Nanobody mutants against a bacterial histidine phosphatase family protein

A glutamate stands out from a helix on this target, a bacterial histidine phosphatase family protein, with an arginine and a hydrophobic patch nearby and a proline-rich loop beyond. Every structure and binding effect described here was predicted by computation, and none was measured.

Target sequence: MKTVLLLRHAKSSWDQPHLPDPLRPLDPRGRRAAPRMGDYMARAGLIPHRVLCSPARRAVETWELVSTYLGDSVRFEITQDLYDASPGGLLAILQHLPHEEDTVLLVGHNPTFEELASALAGGGRTESMAELARKYPTGALAVIDFSVGGWPDVREGAGYLRDFIRPRSLKP

Starting nanobody: QVQLQESGGGLVQAGGSLRLSCAASGSISKFYLMTWYRQAPGKQREWVATMFFDGRTFYASSVEGRFTLSRDNAKNTVYLQMNSLKPEDTAVYYCNLTQLSTEYWGQGTQVTVSS

Modelled complex:
Amino acid sequence: MKTVLLLRHAKSSWDQPHLPDPLRPLDPRGRRAAPRMGDYMARAGLIPHRVLCSPARRAVETWELVSTYLGDSVRFEITQDLYDASPGGLLAILQHLPHEEDTVLLVGHNPTFEELASALAGGGRTESMAELARKYPTGALAVIDFSVGGWPDVREGAGYLRDFIRPRSLKP
Amino acid sequence: QVQLQESGGGLVQAGGSLRLSCAASGSISKFYLMTWYRQAPGKQREWVATMFFDGRTFYASSVEGRFTLSRDNAKNTVYLQMNSLKPEDTAVYYCNLTQLSTEYWGQGTQVTVSS
């Protein structure tokens, strides 16, 4: 079984409109929300073997706040692909992951994450599928399982959406 | 703890050049962002330029084309080359190096551009 975790970066600030987009930081709301998601992931046993993260400041800050809950053994990598790749480009990256790694976390952006989650999930829990279809808000986490022998078999429609978690659904 | 020491400031006439250095007490290859800020008297601190870990650079519009970021990993030093200096560039310049979200600041170096 392979599991893909898709975390959209937490809420970011627009208070500095002259900053280039990759440098925009989290706002205070996003800084509060990311630790709650990290705590949830730890308690739910959603511990990735590898994290691929957009170089955008808002994504890196999201990961750092989440990571304090996940221990020291998680492999972390920043890659430009999480900032500007298409859903198909990200799928190709997933298909080349090491066989021994069963769980990957991507930290990135919409619309790509909404499109990728929708394309991968061929089915899922009824409420999770409905929530994904409505909106993929900042800080939300999609949990997608694949009953496959290896990453090359991760394909459109092959996934089961186990959960879709929004920060607002998590208690402080 | 990483300590940062800026140098290279001073007095220069308009149209002149200076190179600021930010020497780190440890390896700079681990830093995600390498940034210069400046603060003129009575003003808020403003962003000047940032280099990402992968070498991409971004500049404030007021300095673009005149200032250039670079680094030397062997010397653990980040540089800001400042050309075509104007009196409005007069400020204390601060180095900021970020490892993920942990930030390290220098104490600043004064740049004064006379007309």

Residues are numbered sequentially along each chain, without an antibody numbering scheme. At the start, the binder's CDR3 met the glutamate, target Glu64, and the arginine, target Arg57. CDR1 and CDR2 lay against target Pro55, Val60 and Ile78, while framework Trp47 rested on target Leu19, Pro20 and Leu23. All mutations were in the binder, and each mutant was made from and compared with the baseline, the best design up to that point.

Mutant 1. Leu33→Ile/Arg56→Pro/Phe58→Leu changed a CDR1 residue that grazed target Leu23 and Arg57, a CDR2 hydrogen bond to target Gln80, and a CDR2 ring on target Pro20 and Pro22. The result was a predicted loss. No reliable pose emerged. Proline cannot make arginine's hydrogen bond and restricts the backbone, which may have contributed.

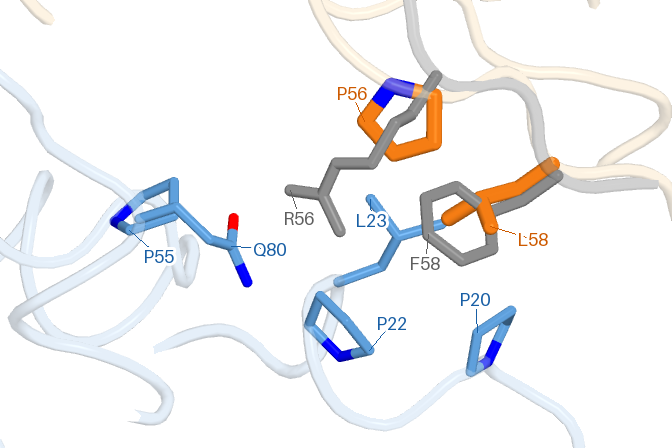
Phe58→Leu and Arg56→Pro overlaid near target Pro20, Pro22 and Gln80, with old side chains gray, new ones orange and target residues blue. In every panel, a dashed line is a polar contact in that particular model; a bond that most other predictions lack is treated as absent in the text.

Mutant 2. In Phe53→Leu/Ser101→Tyr, the CDR2 phenylalanine had packed on target Ile78, and the CDR3 serine had hydrogen-bonded to target Glu64 through both side chain and backbone. This mutant showed a predicted loss. Its placement was uncertain, but tyrosine may have been too bulky beside the helix.

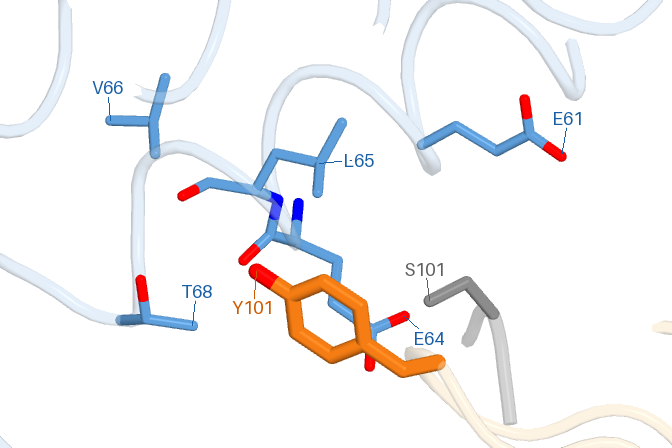
Ser101→Tyr overlaid near target Glu61, Glu64 and Leu65.

Mutant 3. Phe53→Ile/Asp54→Pro/Ser101→Ala altered the same contacts with target Ile78 and Glu64, plus a CDR2 aspartate that had no stable partner. A predicted loss followed. The binder could not be placed with confidence; losing the ring or stiffening CDR2 with proline were both plausible causes.

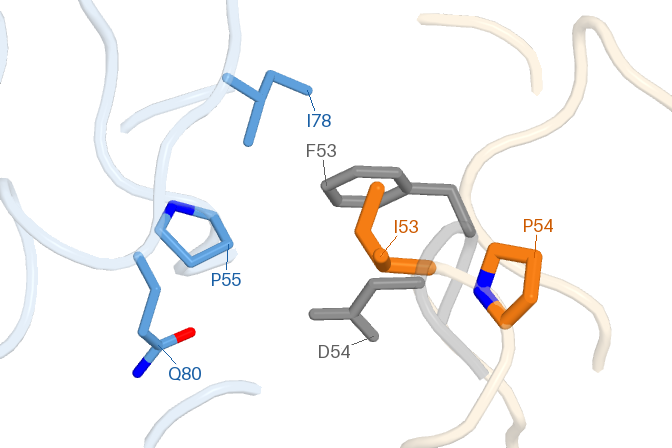
Phe53→Ile and Asp54→Pro overlaid near target Pro55, Ile78 and Gln80.

Mutant 4. Phe52→Tyr/Phe58→Leu/Glu103→Asp replaced CDR2 rings lying on target Leu23 and Pro55, and on Pro20 and Pro22, respectively, and shortened the CDR3 acid paired with target Arg57. It brought a large predicted gain and became the baseline. Tyr52 stayed on target Pro55, Leu58 stayed on Pro22, and Asp103 kept the salt bridge. These contacts did not explain the gain, though it showed that Leu58, also in mutant 1, could be accommodated.

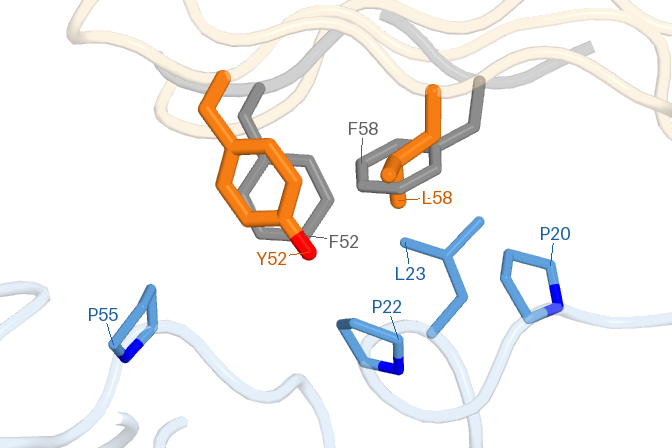
Phe52→Tyr and Phe58→Leu beside target Pro20, Pro22, Leu23 and Pro55.

Mutant 5. Arg56→Thr/Thr102→Glu/Asp103→Glu involved the hydrogen bond to target Gln80, a light CDR3 contact with target Glu64, and the salt bridge to target Arg57. The predicted loss was large, and no dependable pose remained. Glu102 would have put negative charge near the target's glutamate, one possible cause.

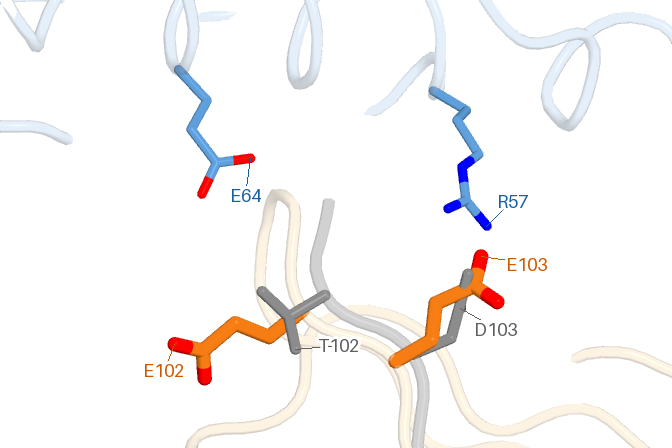
Asp103→Glu and Thr102→Glu overlaid near target Arg57 and Glu64.

Mutant 6. Before Tyr32→Phe/Ser101→Gly, the CDR1 tyrosine lay on target Val60 and Ile78, and the serine touched target Glu61 and bonded to Glu64. The pair produced a large predicted loss. The binder shifted: Phe32 met target Val60 and Glu64, Gly101 only brushed target Arg31 and Glu64, and binder Leu100 left Val60. New contacts elsewhere apparently did not make up for the serine's bonds and the lost packing.

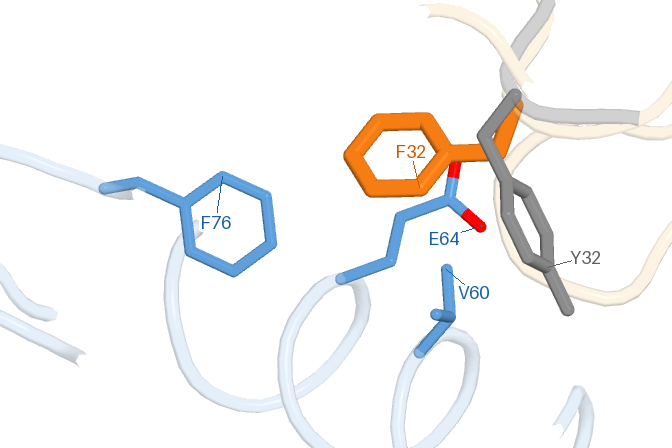
Tyr32→Phe with target Val60, Glu64 and Phe76, the old binder overlaid on the new pose.

Mutant 7. Phe31→Leu/Thr98→Ala/Ser101→Gly changed a CDR1 ring with no lasting contact, a CDR3 threonine just reaching target Arg57, and again the serine on target Glu64. A predicted gain made this the baseline. In a shifted pose, Leu31 packed on target Glu64 and Phe76, binder Ser29 hydrogen-bonded to Glu64, and binder Tyr52 bonded to the backbone of target Pro55. Ala98 and Gly101 touched only lightly, and binder Tyr32 lost its packing. Since mutant 6 also had Gly101, its companions likely mattered, perhaps by letting CDR1 take over at the glutamate.

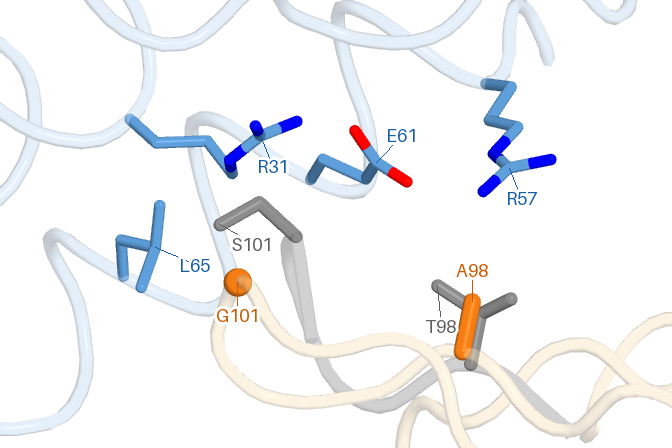
Ser101→Gly and Thr98→Ala with target Arg31, Arg57, Glu61 and Leu65, the old binder overlaid on the new pose.

Mutant 8. Tyr32→Gly/Leu33→Phe removed a CDR1 ring that now had no steady partner and enlarged the leucine lying on target Arg57. The outcome was a predicted gain, and both mutations were carried forward. Phe33 covered target Arg57 and Val60, binder Phe53 also reached Val60, and Gly32 skimmed target Glu64. Binder Asp103 gave up Arg57 and paired with target Arg31. Removing one ring may have made room for others to cover the hydrophobic valine.

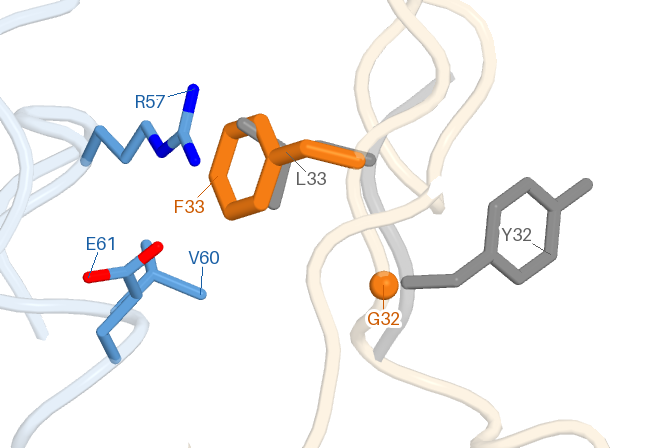
Leu33→Phe and Tyr32→Gly beside target Arg57, Val60 and Glu61.

Mutant 9. Leu100→His/Thr102→Tyr replaced a CDR3 leucine that packed on target Glu64 and bonded to it through the backbone, and a threonine grazing target Arg31. A large predicted loss resulted. His100 kept both interactions, Tyr102 found no partner, and binder Asp103 regained target Arg57, so the contacts left the loss unexplained.

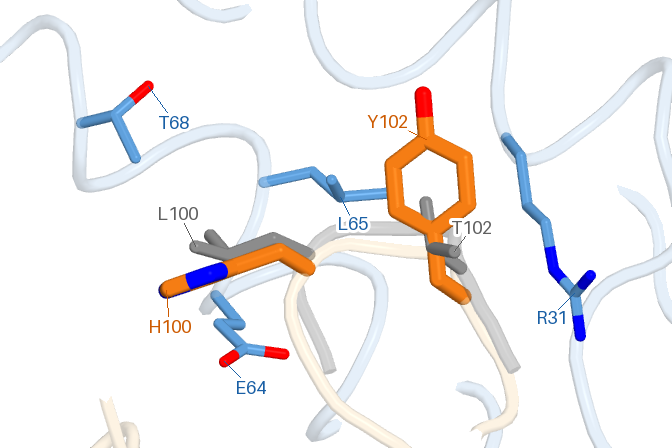
Leu100→His and Thr102→Tyr near target Arg31, Glu64, Leu65 and Thr68.

Mutant 10. Leu31→Gln/Tyr52→Ser/Leu100→Arg put polar side chains at three packing positions, which had touched target Glu64 and Phe76, Leu23 and Pro55, and Glu64, respectively. This gave a predicted loss. Gln31 kept Glu64 but lost Phe76, Ser52 no longer reached the target, and Arg100 retained only the backbone bond. Reduced packing was the likely cost, and the arginine formed no salt bridge to offset it.

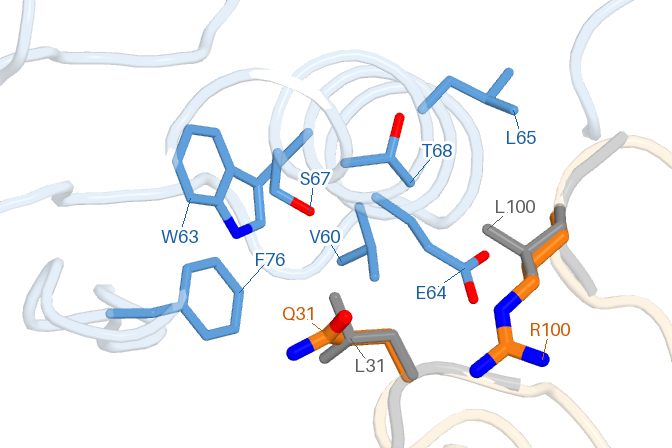
Leu31→Gln and Leu100→Arg near target Val60, Glu64 and Phe76.

Mutant 11. Phe53→Leu/Arg56→His/Leu100→Phe changed the ring on target Val60, Phe76 and Ile78, an arginine now only skirting target Pro55, Ile78 and Gln80, and the leucine on target Glu64. It suffered a large predicted loss. Phe100 extended to target Leu65 and Thr68, but Leu53 and His56 made only faint contact, binder Ser29 lost Glu64, and binder Leu31 lost Phe76. Extra CDR3 packing seemingly could not repay a loosened hold on the hydrophobic patch.

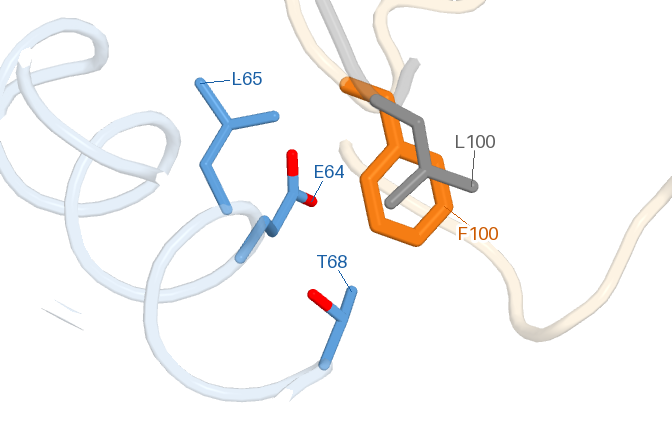
Leu100→Phe beside target Glu64, Leu65 and Thr68.

Mutant 12. With Asp54→Met/Asp103→Glu, one aspartate had lightly touched target Ile78 and the other had paired with target Arg31. The models showed a large predicted loss. Met54 packed on target Phe76 and Glu103 switched to target Arg57, while binder Phe53 lost Val60 and Ile78. The methionine may have displaced its neighbour from the patch.

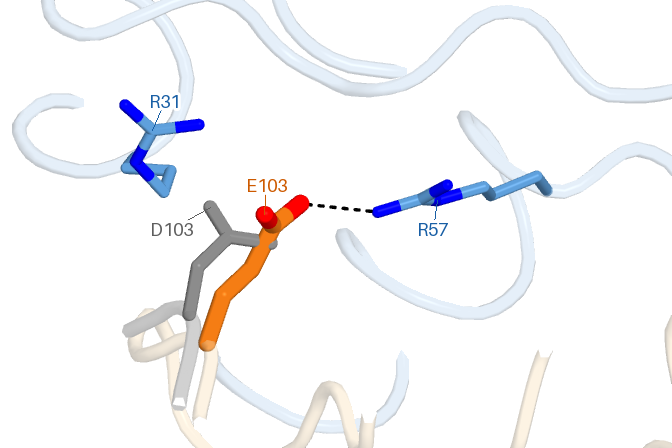
Asp103→Glu with target Arg31 and Arg57.

Mutant 13. Gly32→Lys/Gly101→Asp added charges where one glycine had skimmed target Glu64 and the other had made a backbone hydrogen bond to target Arg31. Although the charges looked complementary, there was a large predicted loss. Lys32 had no stable contact, Asp101 packed on Arg31 without the backbone bond, and binder Asp103 moved to target Arg57. Losing the polar links to Arg31 may have contributed.

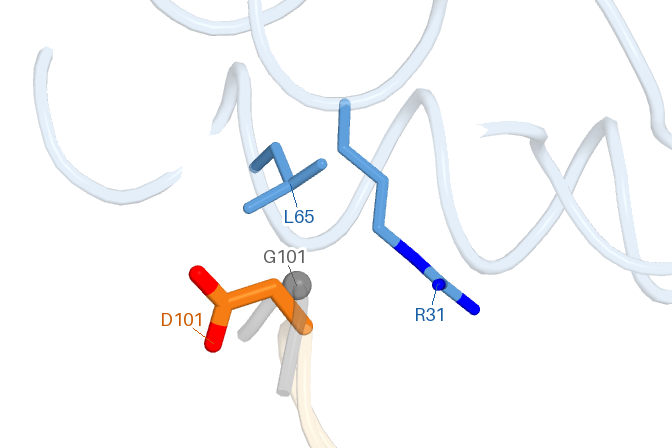
Gly101→Asp beside target Arg31 and Leu65.

Mutant 14. Leu58→Tyr/Gly101→Ala/Thr102→Ile altered the leucine on target Leu23, the glycine bonded to target Arg31, and the threonine grazing it. Predicted binding was essentially unchanged, and the baseline stayed. Tyr58 added target Pro22, Ala101 packed on target Arg31 and Leu65, and Ile102 had no steady contact. The added packing, with a new bond from binder Tyr52 to the target Arg57 backbone, may have balanced the glycine's lost bond.

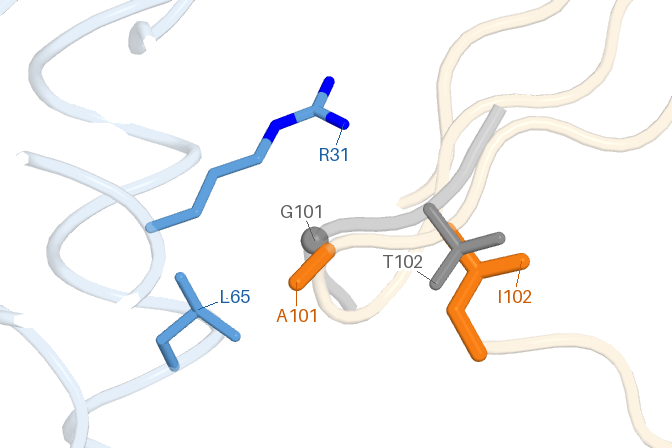
Gly101→Ala and Thr102→Ile near target Arg31 and Leu65.

Mutant 15. Gly32→Ala/Arg56→His changed residues in only glancing contact, the first with target Glu64 and the second with target Pro55, Ile78 and Gln80. Together they caused a large predicted loss. Neither new residue held a contact, and binder Leu31 slid from target Phe76 to Val60. CDR1 may have needed glycine's backbone freedom, although His56 could equally have been responsible.

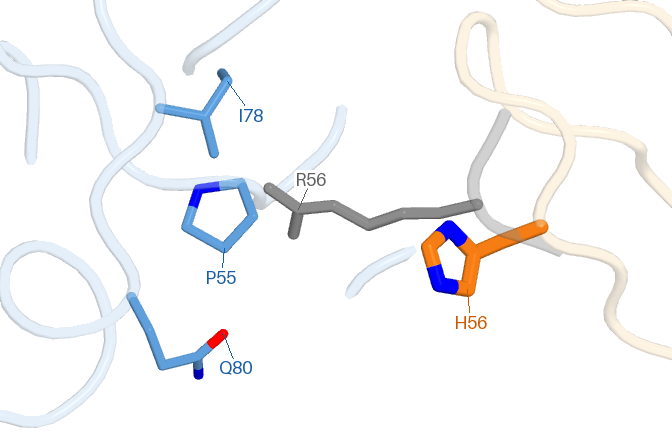
Arg56→His near target Pro55, Ile78 and Gln80.

Mutant 16. Phe33→Trp/Leu100→Arg/Gly101→Ser enlarged the residues on target Arg57 and Val60, on Glu64, and on Arg31, respectively. The predicted loss was large. Trp33 added target Glu61, but Arg100 and Ser101 lost the backbone bonds to Glu64 and Arg31. Binder Tyr52 also lost its bond to target Pro55, and binder Asp103 traded Arg31 for Arg57. The extra bulk probably disturbed the close fit these bonds required.

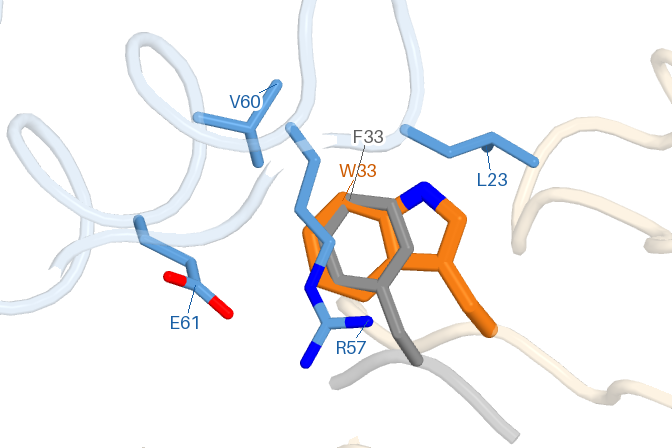
Phe33→Trp beside target Arg57, Val60 and Glu61.

Mutant 17. Asp54→Glu/Arg56→Val/Gly101→His changed two CDR2 residues lightly touching the area around target Ile78, and the glycine bonded to target Arg31. It ended in a large predicted loss. Glu54 bonded to the Ile78 backbone, Val56 lost contact, and His101 packed on target Arg31 and Leu65. The pose shifted, separating binder Ser29, Trp47 and Phe53 from target Glu64, Leu19 and Val60, respectively, which likely outweighed the new contacts.

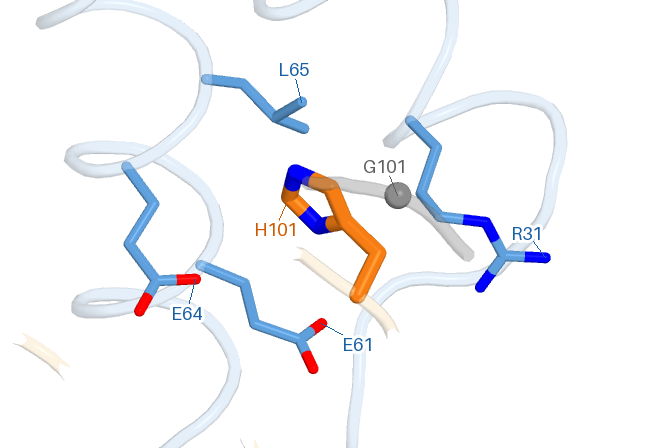
Gly101→His near target Arg31, Glu61, Glu64 and Leu65.

Mutant 18. Leu58→Tyr/Asp103→Glu replaced the leucine on target Leu23 and the aspartate paired with target Arg31. There was no appreciable predicted change, so the baseline stood. Tyr58 again added target Pro22, while Glu103 lost the salt bridge and only brushed target Arg57. The two effects may have cancelled. This tolerance of Glu103 also pointed toward Met54 in mutant 12.

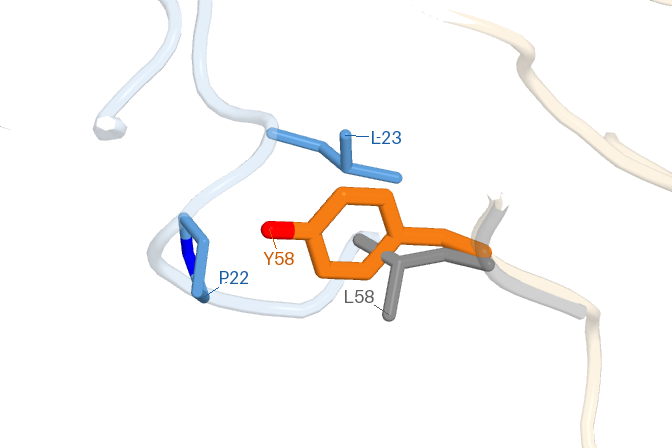
Leu58→Tyr beside target Pro22 and Leu23.

The best design was mutant 8, carrying Phe31→Leu/Tyr32→Gly/Leu33→Phe/Phe52→Tyr/Phe58→Leu/Thr98→Ala/Ser101→Gly/Glu103→Asp. It showed a large predicted gain over the start, with a confidently modelled interface.

Final nanobody: QVQLQESGGGLVQAGGSLRLSCAASGSISKLGFMTWYRQAPGKQREWVATMYFDGRTLYASSVEGRFTLSRDNAKNTVYLQMNSLKPEDTAVYYCNLAQLGTDYWGQGTQVTVSS

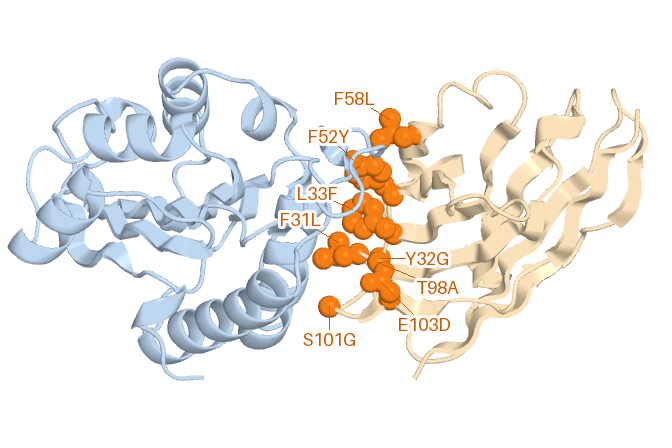
The final complex, with the target pale blue, the binder pale orange and the side chains that differ from the start as orange spheres.

The predictions favored hydrophobic cover over target Val60, Phe76 and Ile78, supplied by binder Leu31, Phe33 and Phe53. Target Leu23 and its loop took binder Trp47, Thr50, Tyr52 and either leucine or tyrosine at 58. Hydrogen bonds ran from Tyr52 to the target Pro55 backbone and from framework Tyr37 to target Gln16. Target Glu64 was best met by neutral partners, Ser29 and the backbone and side chain of Leu100. Target Arg31 paired with Asp103 and the backbone of Gly101.

Because mutations always came in groups, the cautions are inferences. In the final pose, the predictions favored glycine at binder position 32 and glycine or alanine at 101. Every mutant that replaced Phe53, Asp54, Arg56 or Leu100 showed a predicted loss. They also argued against adding charges merely to match the target's, and against bulk that won a local contact while loosening those elsewhere.